A binder for this site on the PaaX-like N-terminal domain-containing protein from Mycobacteriaceae must cover a chemically mixed surface. Charged side chains lie among aromatic rings and an exposed loop, so burying the nonpolar parts also takes water away from polar groups.

Target sequence: MNESLLLRGTELRYVLTMQLFRHGPATVGELAEALAQHGFAVGGRTSKSISDALRWEMGHGRVRRLRRGRYGPGWMPRGTEHRIHTRELALRDQAKCRSEPGTLPPATTGPLA

Starting minibinder, 70 residues: MTEEEYLDFMEWIEFDIIYGGGALREMAKWRIRRFLRIASPRQREEAIRIFREFYGDEAEEVIRFLEEAQ

Here is the predicted structure of the unmutated complex.
């Protein structure tokens, strides 16, 4: 029952920003639902934590507010997008492994190769 | 360097490359020297890879400074 991966700080921002870039505009409620569907959890009060993370991303121009409560993708340099996307994919894989612990390749030395 | 500091550093340098015309400003040099002091080897390797892959010659001075610690 405790399969969700808690997203903190930059992790939450990575996932939210990539959700908007991948799927387009969303409300805070829709983002919360999308996070839960991917096996993510948000610390504290979910709506506040999401809103605070989006405000941070808006400060960097990576997210933009379309109207009250509705946010869309902004812009970011290619290198920044690559780094955020790579980390977001790793977080999605990590969440998937927590809920479906199937064939998980060791990261380094889990089994001695 | 924390992940947040690293993301901010990389984005800031990328904007400097995009809008700066290739010449490093004193603020960029200061940020790079701080990065070299506290960044992990993995962060330094990734930074060089990203700047080379996405910016090439425009990042030449940035890459040179980063390789100083390599």
């Amino acid at each position: 029952m405790n399969e969700s991966l808690l997203l903190r700080g930059t992790e939450l921002r990575y996932v939210l920003t990539m959700q908007l870039f991948r799927h387009g505009p969303a409300t805070v409620g829709e983002l919360a639902e999308a996070l839960a569907q991917h096996g993510f959890a948000v610390g504290g009060r979910t709506s506040k934590s999401i809103s605070d993370a989006l405000r941070w991303e808006m400060g960097h121009g990576r997210v933009r507010r379309l109207r009250r409560g509705r946010y869309g993708p902004g812009w970011m340099p290619r290198g920044t997008e690559h780094r955020i996307h790579t980390r977001e994919l790793a977080l999605r894989d990590q969440a998937k492994c927590r809920s479906e612990p199937g064939t998980l390749p060791p990261a380094t030395t889990g089994p001695l190769a | 360097m924390t992940e947040e500091e690293y993301l901010d550093f990389m984005e800031w340098i990328e904007f400097d490359i995009i809008y700066g015309g290739g010449a490093l400003r004193e603020m960029a040099k200061w940020r790079i020297r701080r990065f070299l002091r506290i960044a992990s080897p993995r962060q330094r390797e990734e930074a060089i890879r990203i700047f080379r892959e996405f910016y090439g010659d425009e990042a030449e001075e940035v890459i040179r400074f980063l390789e100083e610690a390599q």

All structures here are modeled, and every effect on binding is a prediction rather than a measurement. The binder meets the target mainly through helix 1, supported by helix 3. Each variant is compared with the parent sequence, the best design up to that point, and its mutations carry forward only if it replaces that parent.

With E3Y and E14S, both in helix 1, the binder is expected to bind far less tightly. In the parent, E3 forms a salt bridge with target R87 and a hydrogen bond with target Y14, while binder E14 hydrogen-bonds to the target's G79 and T80 backbone. Tyrosine lacks the charge and serine probably lacks the reach, although the variant has no reliable pose to confirm this.

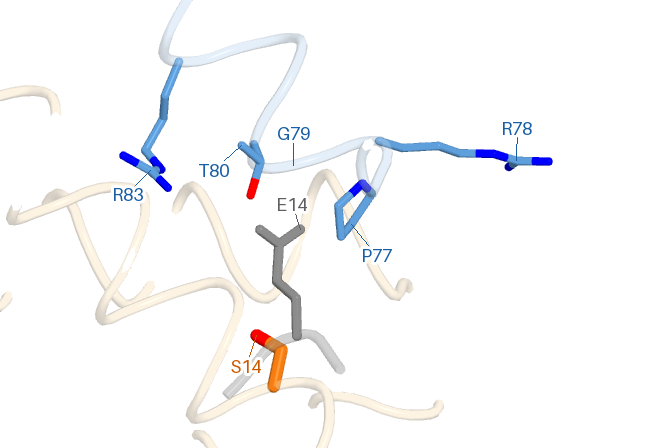
E14S overlaid on the parent pose, with the old side chain gray, the new one orange, and target residues, including G79 and T80, blue. Throughout, dashed lines are the polar contacts of just the one model drawn; the description keeps to bonds found in a majority of the models.

If E11N, F15H and A39G are introduced, the parent sequence is predicted to remain much the better binder. Its E11 pairs with target R62 and hydrogen-bonds to H60, and its F15 rests against target W75 and P77. Loop residue A39 makes no lasting contact. The variant cannot be placed confidently, plausibly because helix 1 loses both a charge and some nonpolar packing.

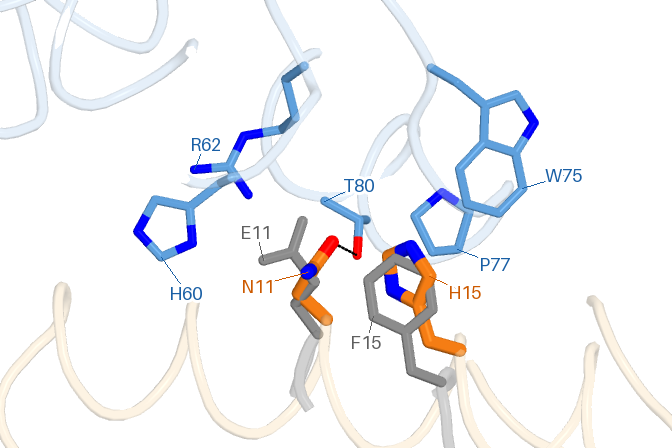
E11N and F15H with target H60, R62, W75 and P77.

With E4V, L7W and E14Y, the modeled complex seems far more loosely bound. These helix 1 mutations remove the acid that pairs with target R13, enlarge the residue against target Y14 and I84, and replace the carboxylate at target G79 and T80. No dependable pose emerges, and their effects cannot be separated.

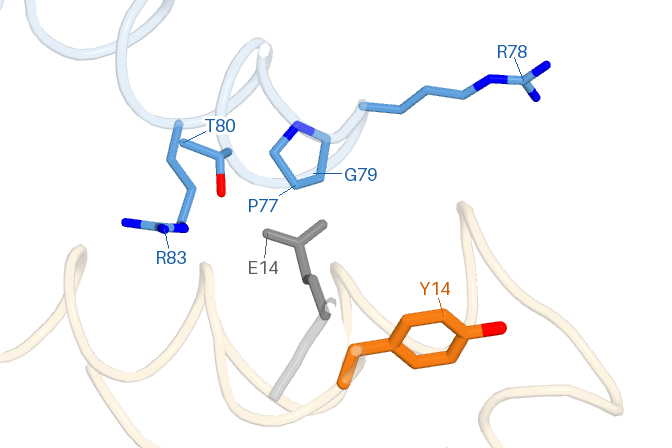
E14Y overlaid on the parent pose beside target P77, G79 and T80.

With M10Y, E14W and Y55Q, binding is expected to be much weaker. Parent M10 lies against target R83, whereas Y55 in helix 3 only grazes target P77 to G79. The variant's placement is uncertain, but tryptophan cannot accept the backbone hydrogen bonds that E14 does.

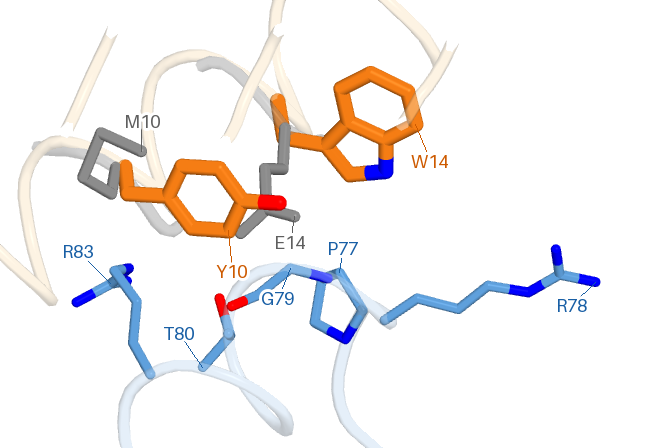
E14W and M10Y overlaid on the parent pose near target G79, T80 and R83.

If E4Q, E11H and Y55F are made, the parent sequence is predicted to stay well ahead. The acids facing target R13 and R62 both become largely neutral, and no clear binding mode remains. Glutamine and histidine can still form hydrogen bonds, which suggests that polarity alone does not replace charge.

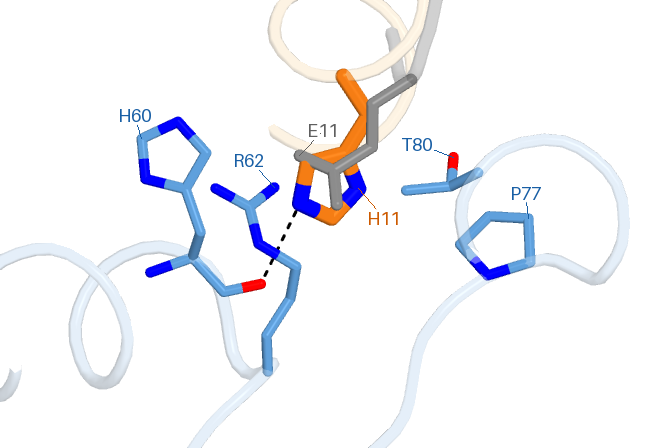
E11H with target H60, R62, P77 and T80.

With D8A, M10K and E14F, the computed complex seems much looser and lacks a settled geometry. Binder D8 only brushes target H60 in the parent. The likelier costs are a positive lysine beside target R83 and a phenyl ring that offers no acceptor to the target backbone.

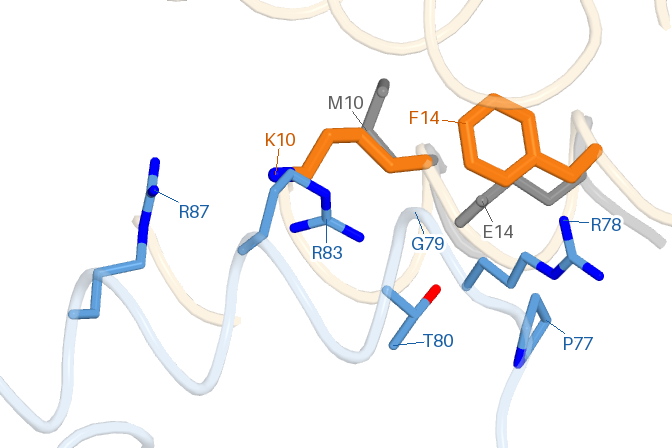
E14F and M10K overlaid on the parent pose near target G79, T80, R83 and R87.

With D8A, E14R and I50V, the binder is expected to hold far less tightly. Parent I50, in helix 3, contacts target G79, H82 and R83, and valine shortens it. Arginine at position 14 brings a positive donor to the start of a target helix, where free backbone NH groups generally prefer an acid. Either could contribute to the lack of a reliable pose.

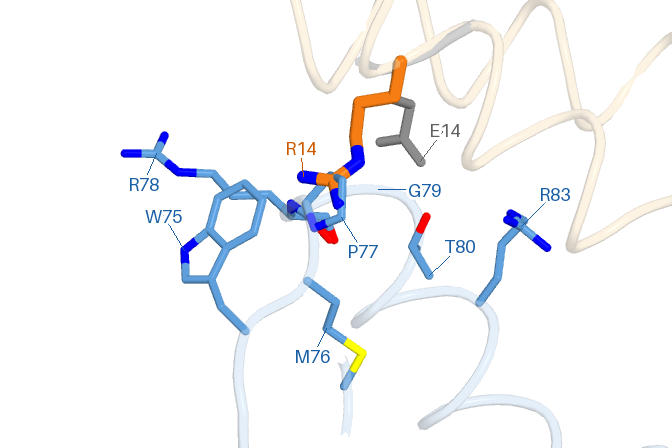
E14R overlaid on the parent pose beside target P77, G79, T80 and R83.

If F35A and E53L are introduced, the parent sequence is predicted to be the better binder by a wide margin. Neither F35 in helix 2 nor E53 in helix 3 touches the target steadily, so the contacts do not explain the result or the uncertain pose. An effect on the binder's own fold is possible.

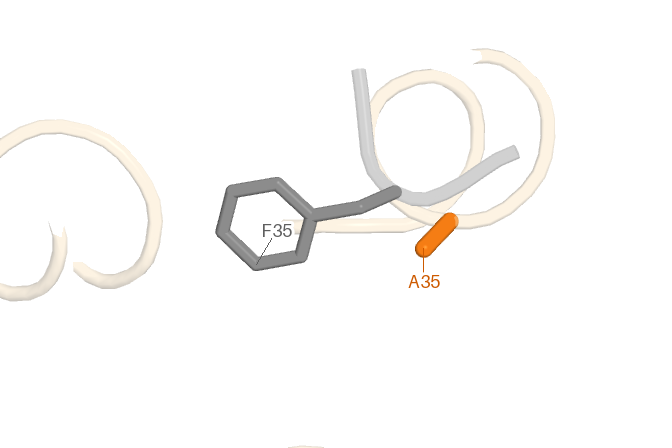
F35A overlaid on the parent pose, with no target residue near enough to draw.

With E4S and Y6R, the modeled complex seems far less tightly bound. Serine gives up the salt bridge to target R13, and arginine replaces a ring that lies against target R83. The variant has no trustworthy pose, but lost attraction and added repulsion along helix 1 are a reasonable inference.

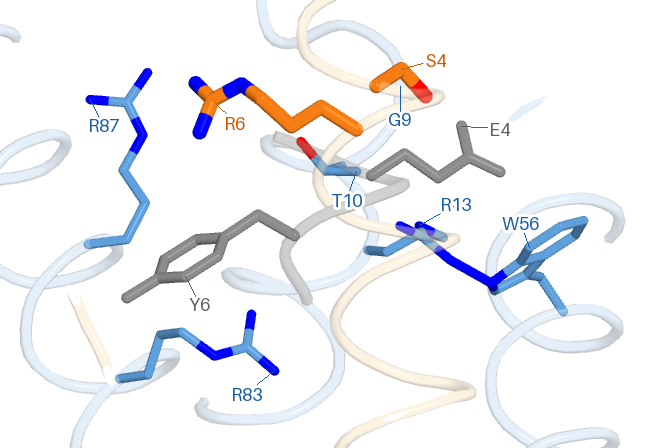
E4S and Y6R with target T10, R13, W56 and R83.

With E4D, M10K and F54Y, the binder is expected to bind much more weakly, and its position is unresolved. Aspartate keeps the charge facing target R13, whereas lysine again puts a like charge by target R83. Binder F54, in helix 3, fits against target R78, G79 and H82, where an added hydroxyl may be awkward.

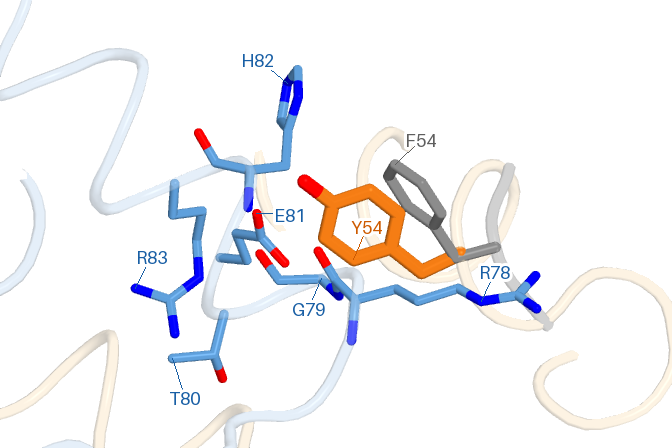
F54Y overlaid on the parent pose beside target R78, G79 and H82.

If Y6F and L7D are made, the parent sequence is predicted to be outperformed, and this variant replaces it. F6 retains the packing against target R83. Where leucine lay against target Y14 and I84, D7 hydrogen-bonds to Y14, forms salt bridges with R83 and R87, and makes a backbone hydrogen bond with R83. These gains probably outweigh the contacts lost between binder E3 and target Y14 and between binder E4 and target W56, although neither mutation is tested alone.

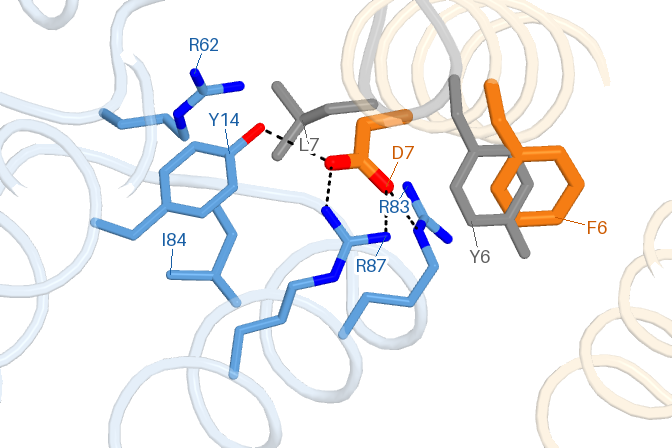
L7D and Y6F with target Y14, R83, I84 and R87.

With D7L, F15E and F54H, the predicted complex seems far more loosely bound. The binder adopts a different pose, with L7 against target W56 and G59, H54 against W56, and E15 engaging target T10, Y14 and R87. These contacts apparently do not compensate for the D7 salt bridges and the original packing of both phenylalanines.

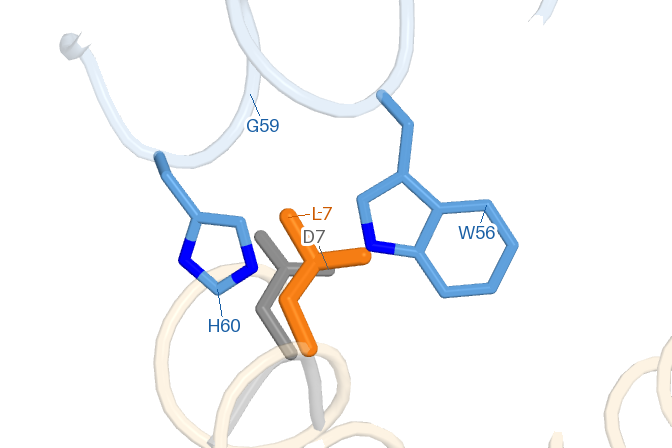
D7L, with the parent binder overlaid on the new pose, near target W56, G59 and H60.

With E3R, F6W and F15T, the binder is expected to bind far less tightly. E3R reverses a charge paired with target R87, F6W adds bulk at target R83, and F15T removes the ring covering target W75 and P77. Any of these could explain why no convincing pose appears.

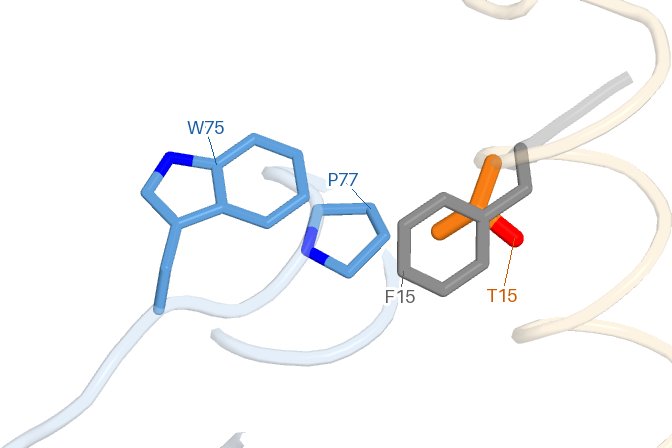
F15T overlaid on the parent pose beside target W75 and P77.

If E4R, D7K and M10S are introduced, the parent sequence is predicted to remain far superior. Acids paired with target R13, R83 and R87 become bases, and serine offers less packing against R83. Electrostatic repulsion is a likely cause, though the variant's geometry is undetermined.

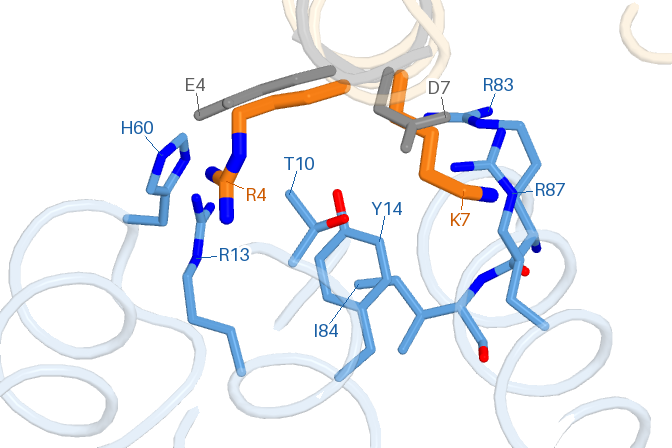
D7K and E4R overlaid on the parent pose near target R13, Y14, R83 and R87.

With D7Q, E11S and F54Q, the computed complex seems much more weakly held, with no dependable arrangement. Neutral residues at binder positions 7 and 11 cannot keep the salt bridges to target R83, R87 and R62. Glutamine also lacks the flat surface that F54 presents to target R78, G79 and H82.

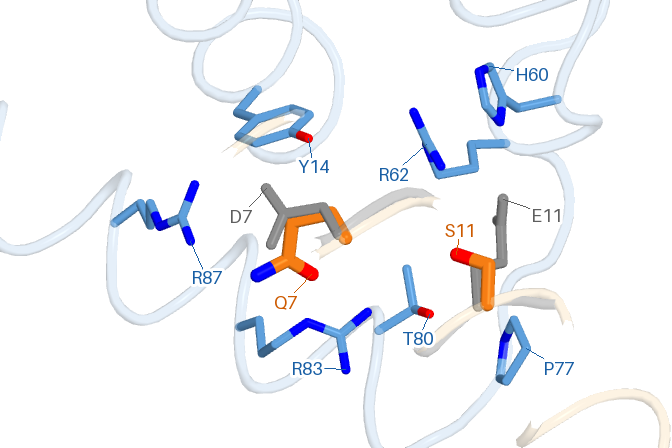
E11S and D7Q overlaid on the parent pose near target H60, R62, R83 and R87.

With E3D, F15Y and I48L, the binder is expected to bind more tightly, and the variant becomes the parent sequence. D3 still touches target R87 but loses the salt bridge, Y15 preserves the aromatic packing against target W75 and P77, and position 48 in helix 3 has no steady contact before or after. The contacts give no clear reason for the gain.

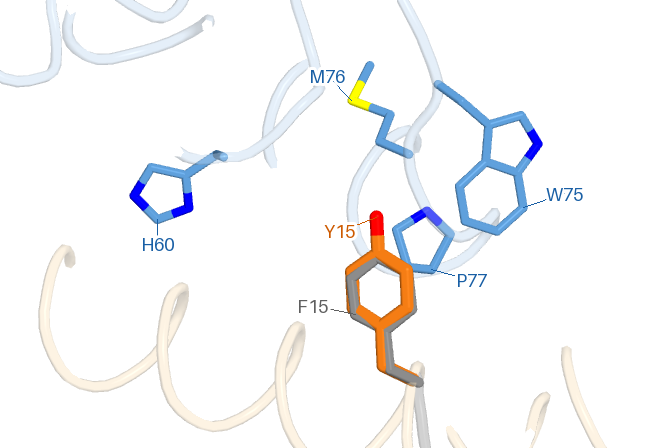
F15Y with target H60, W75, M76 and P77.

If E4F, M10Q and F54L are made, the parent sequence is predicted to bind far better than the variant, which has no reliable pose. Phenylalanine cannot form the salt bridge with target R13, glutamine is more polar than the methionine against target R83, and leucine may fit target R78, G79 and H82 less well than a ring.

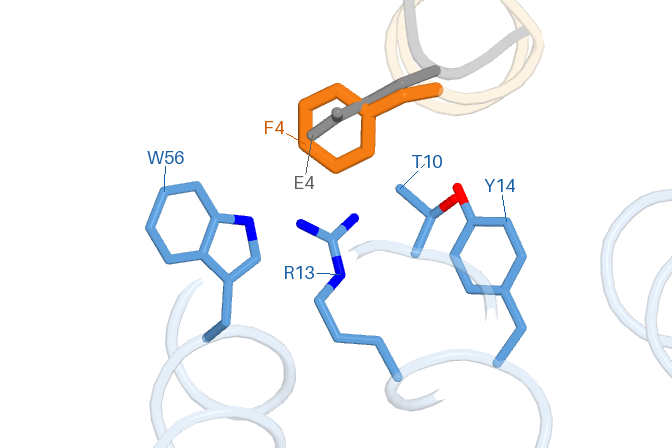
E4F overlaid on the parent pose beside target T10, R13, Y14 and W56.

With E4D, W12Y and E61A, the modeled complex seems more tightly bound, and all three mutations carry forward. D4 keeps the salt bridge to target R13 while leaving T10. Binder positions 12 (helix 1) and 61 (helix 4) have no lasting target contact in either design. Elsewhere, D7 exchanges its salt bridge to target R87 for bridges to R13 and R62 and settles against Y14, while binder E11 loses packing with target T80 and binder E14 its bridge to target R83. This rearrangement may underlie the gain. It also suggests that E4D was not the main liability when combined with M10K and F54Y, albeit in a different parent.

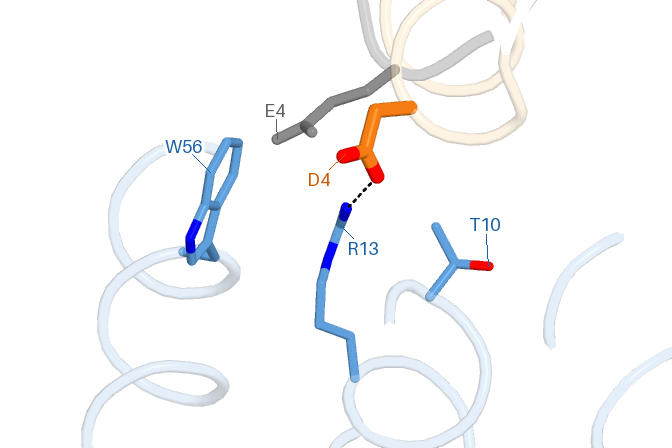
E4D with target T10, R13 and W56.

With D7H, E46W and Y55W, the binder is expected to bind much less tightly and cannot be positioned with confidence. Histidine removes the charge shared among target R13, R62 and R83, probably a substantial cost. The tryptophans may also crowd helix 3, where E46 skims target R83 and Y55 rests on target R78.

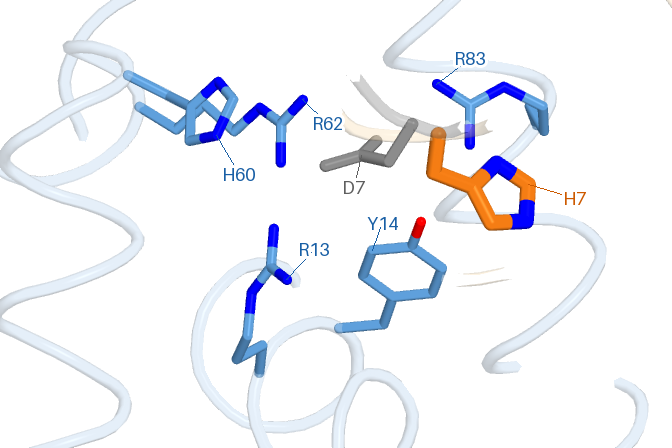
D7H overlaid on the parent pose near target R13, Y14, R62 and R83.

The best design overall carries E3D, E4D, Y6F, L7D, W12Y, F15Y, I48L and E61A. Its interface is modeled with confidence, and it is predicted to bind far better than the starting design.

Final sequence: MTDDEFDDFMEYIEYDIIYGGGALREMAKWRIRRFLRIASPRQREEALRIFREFYGDEAEAVIRFLEEAQ

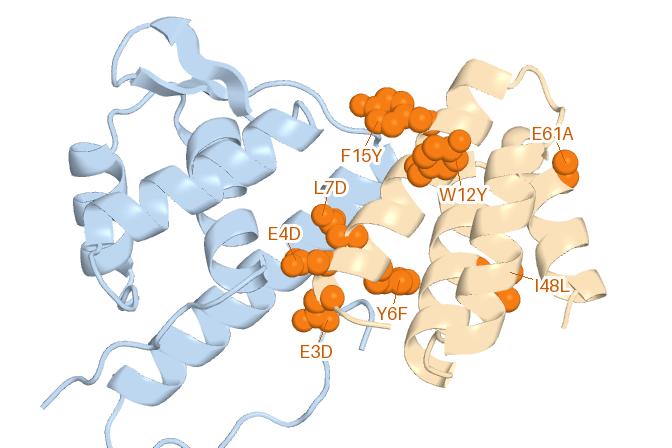
The final complex, with the target pale blue, the binder pale orange, and side chains that differ from the start shown as orange spheres.

The predictions favor an acidic face on helix 1. Aspartate at binder position 7 engages target R13, Y14, R62 and R83 despite the nearby like charge of target E57. An acid at position 4 pairs with target R13, glutamate at 11 meets target H60 and R62, and glutamate at 14 caps the target backbone at G79 and T80. Binder D8 and E58 extend this network to target H60 and R78, respectively.

Around these acids, the favored designs keep an aromatic ring at position 15 and isoleucine at 18 against target P77, methionine at 10 against target R83, and I50, F54 and Y55 over the target helix that begins at R78. The predictions argue against neutralizing or reversing the central acids, placing bases beside the target's arginines, and making positions 15 or 54 small or strongly polar. Because every variant combines mutations, these preferences are better supported as a pattern than at any single position.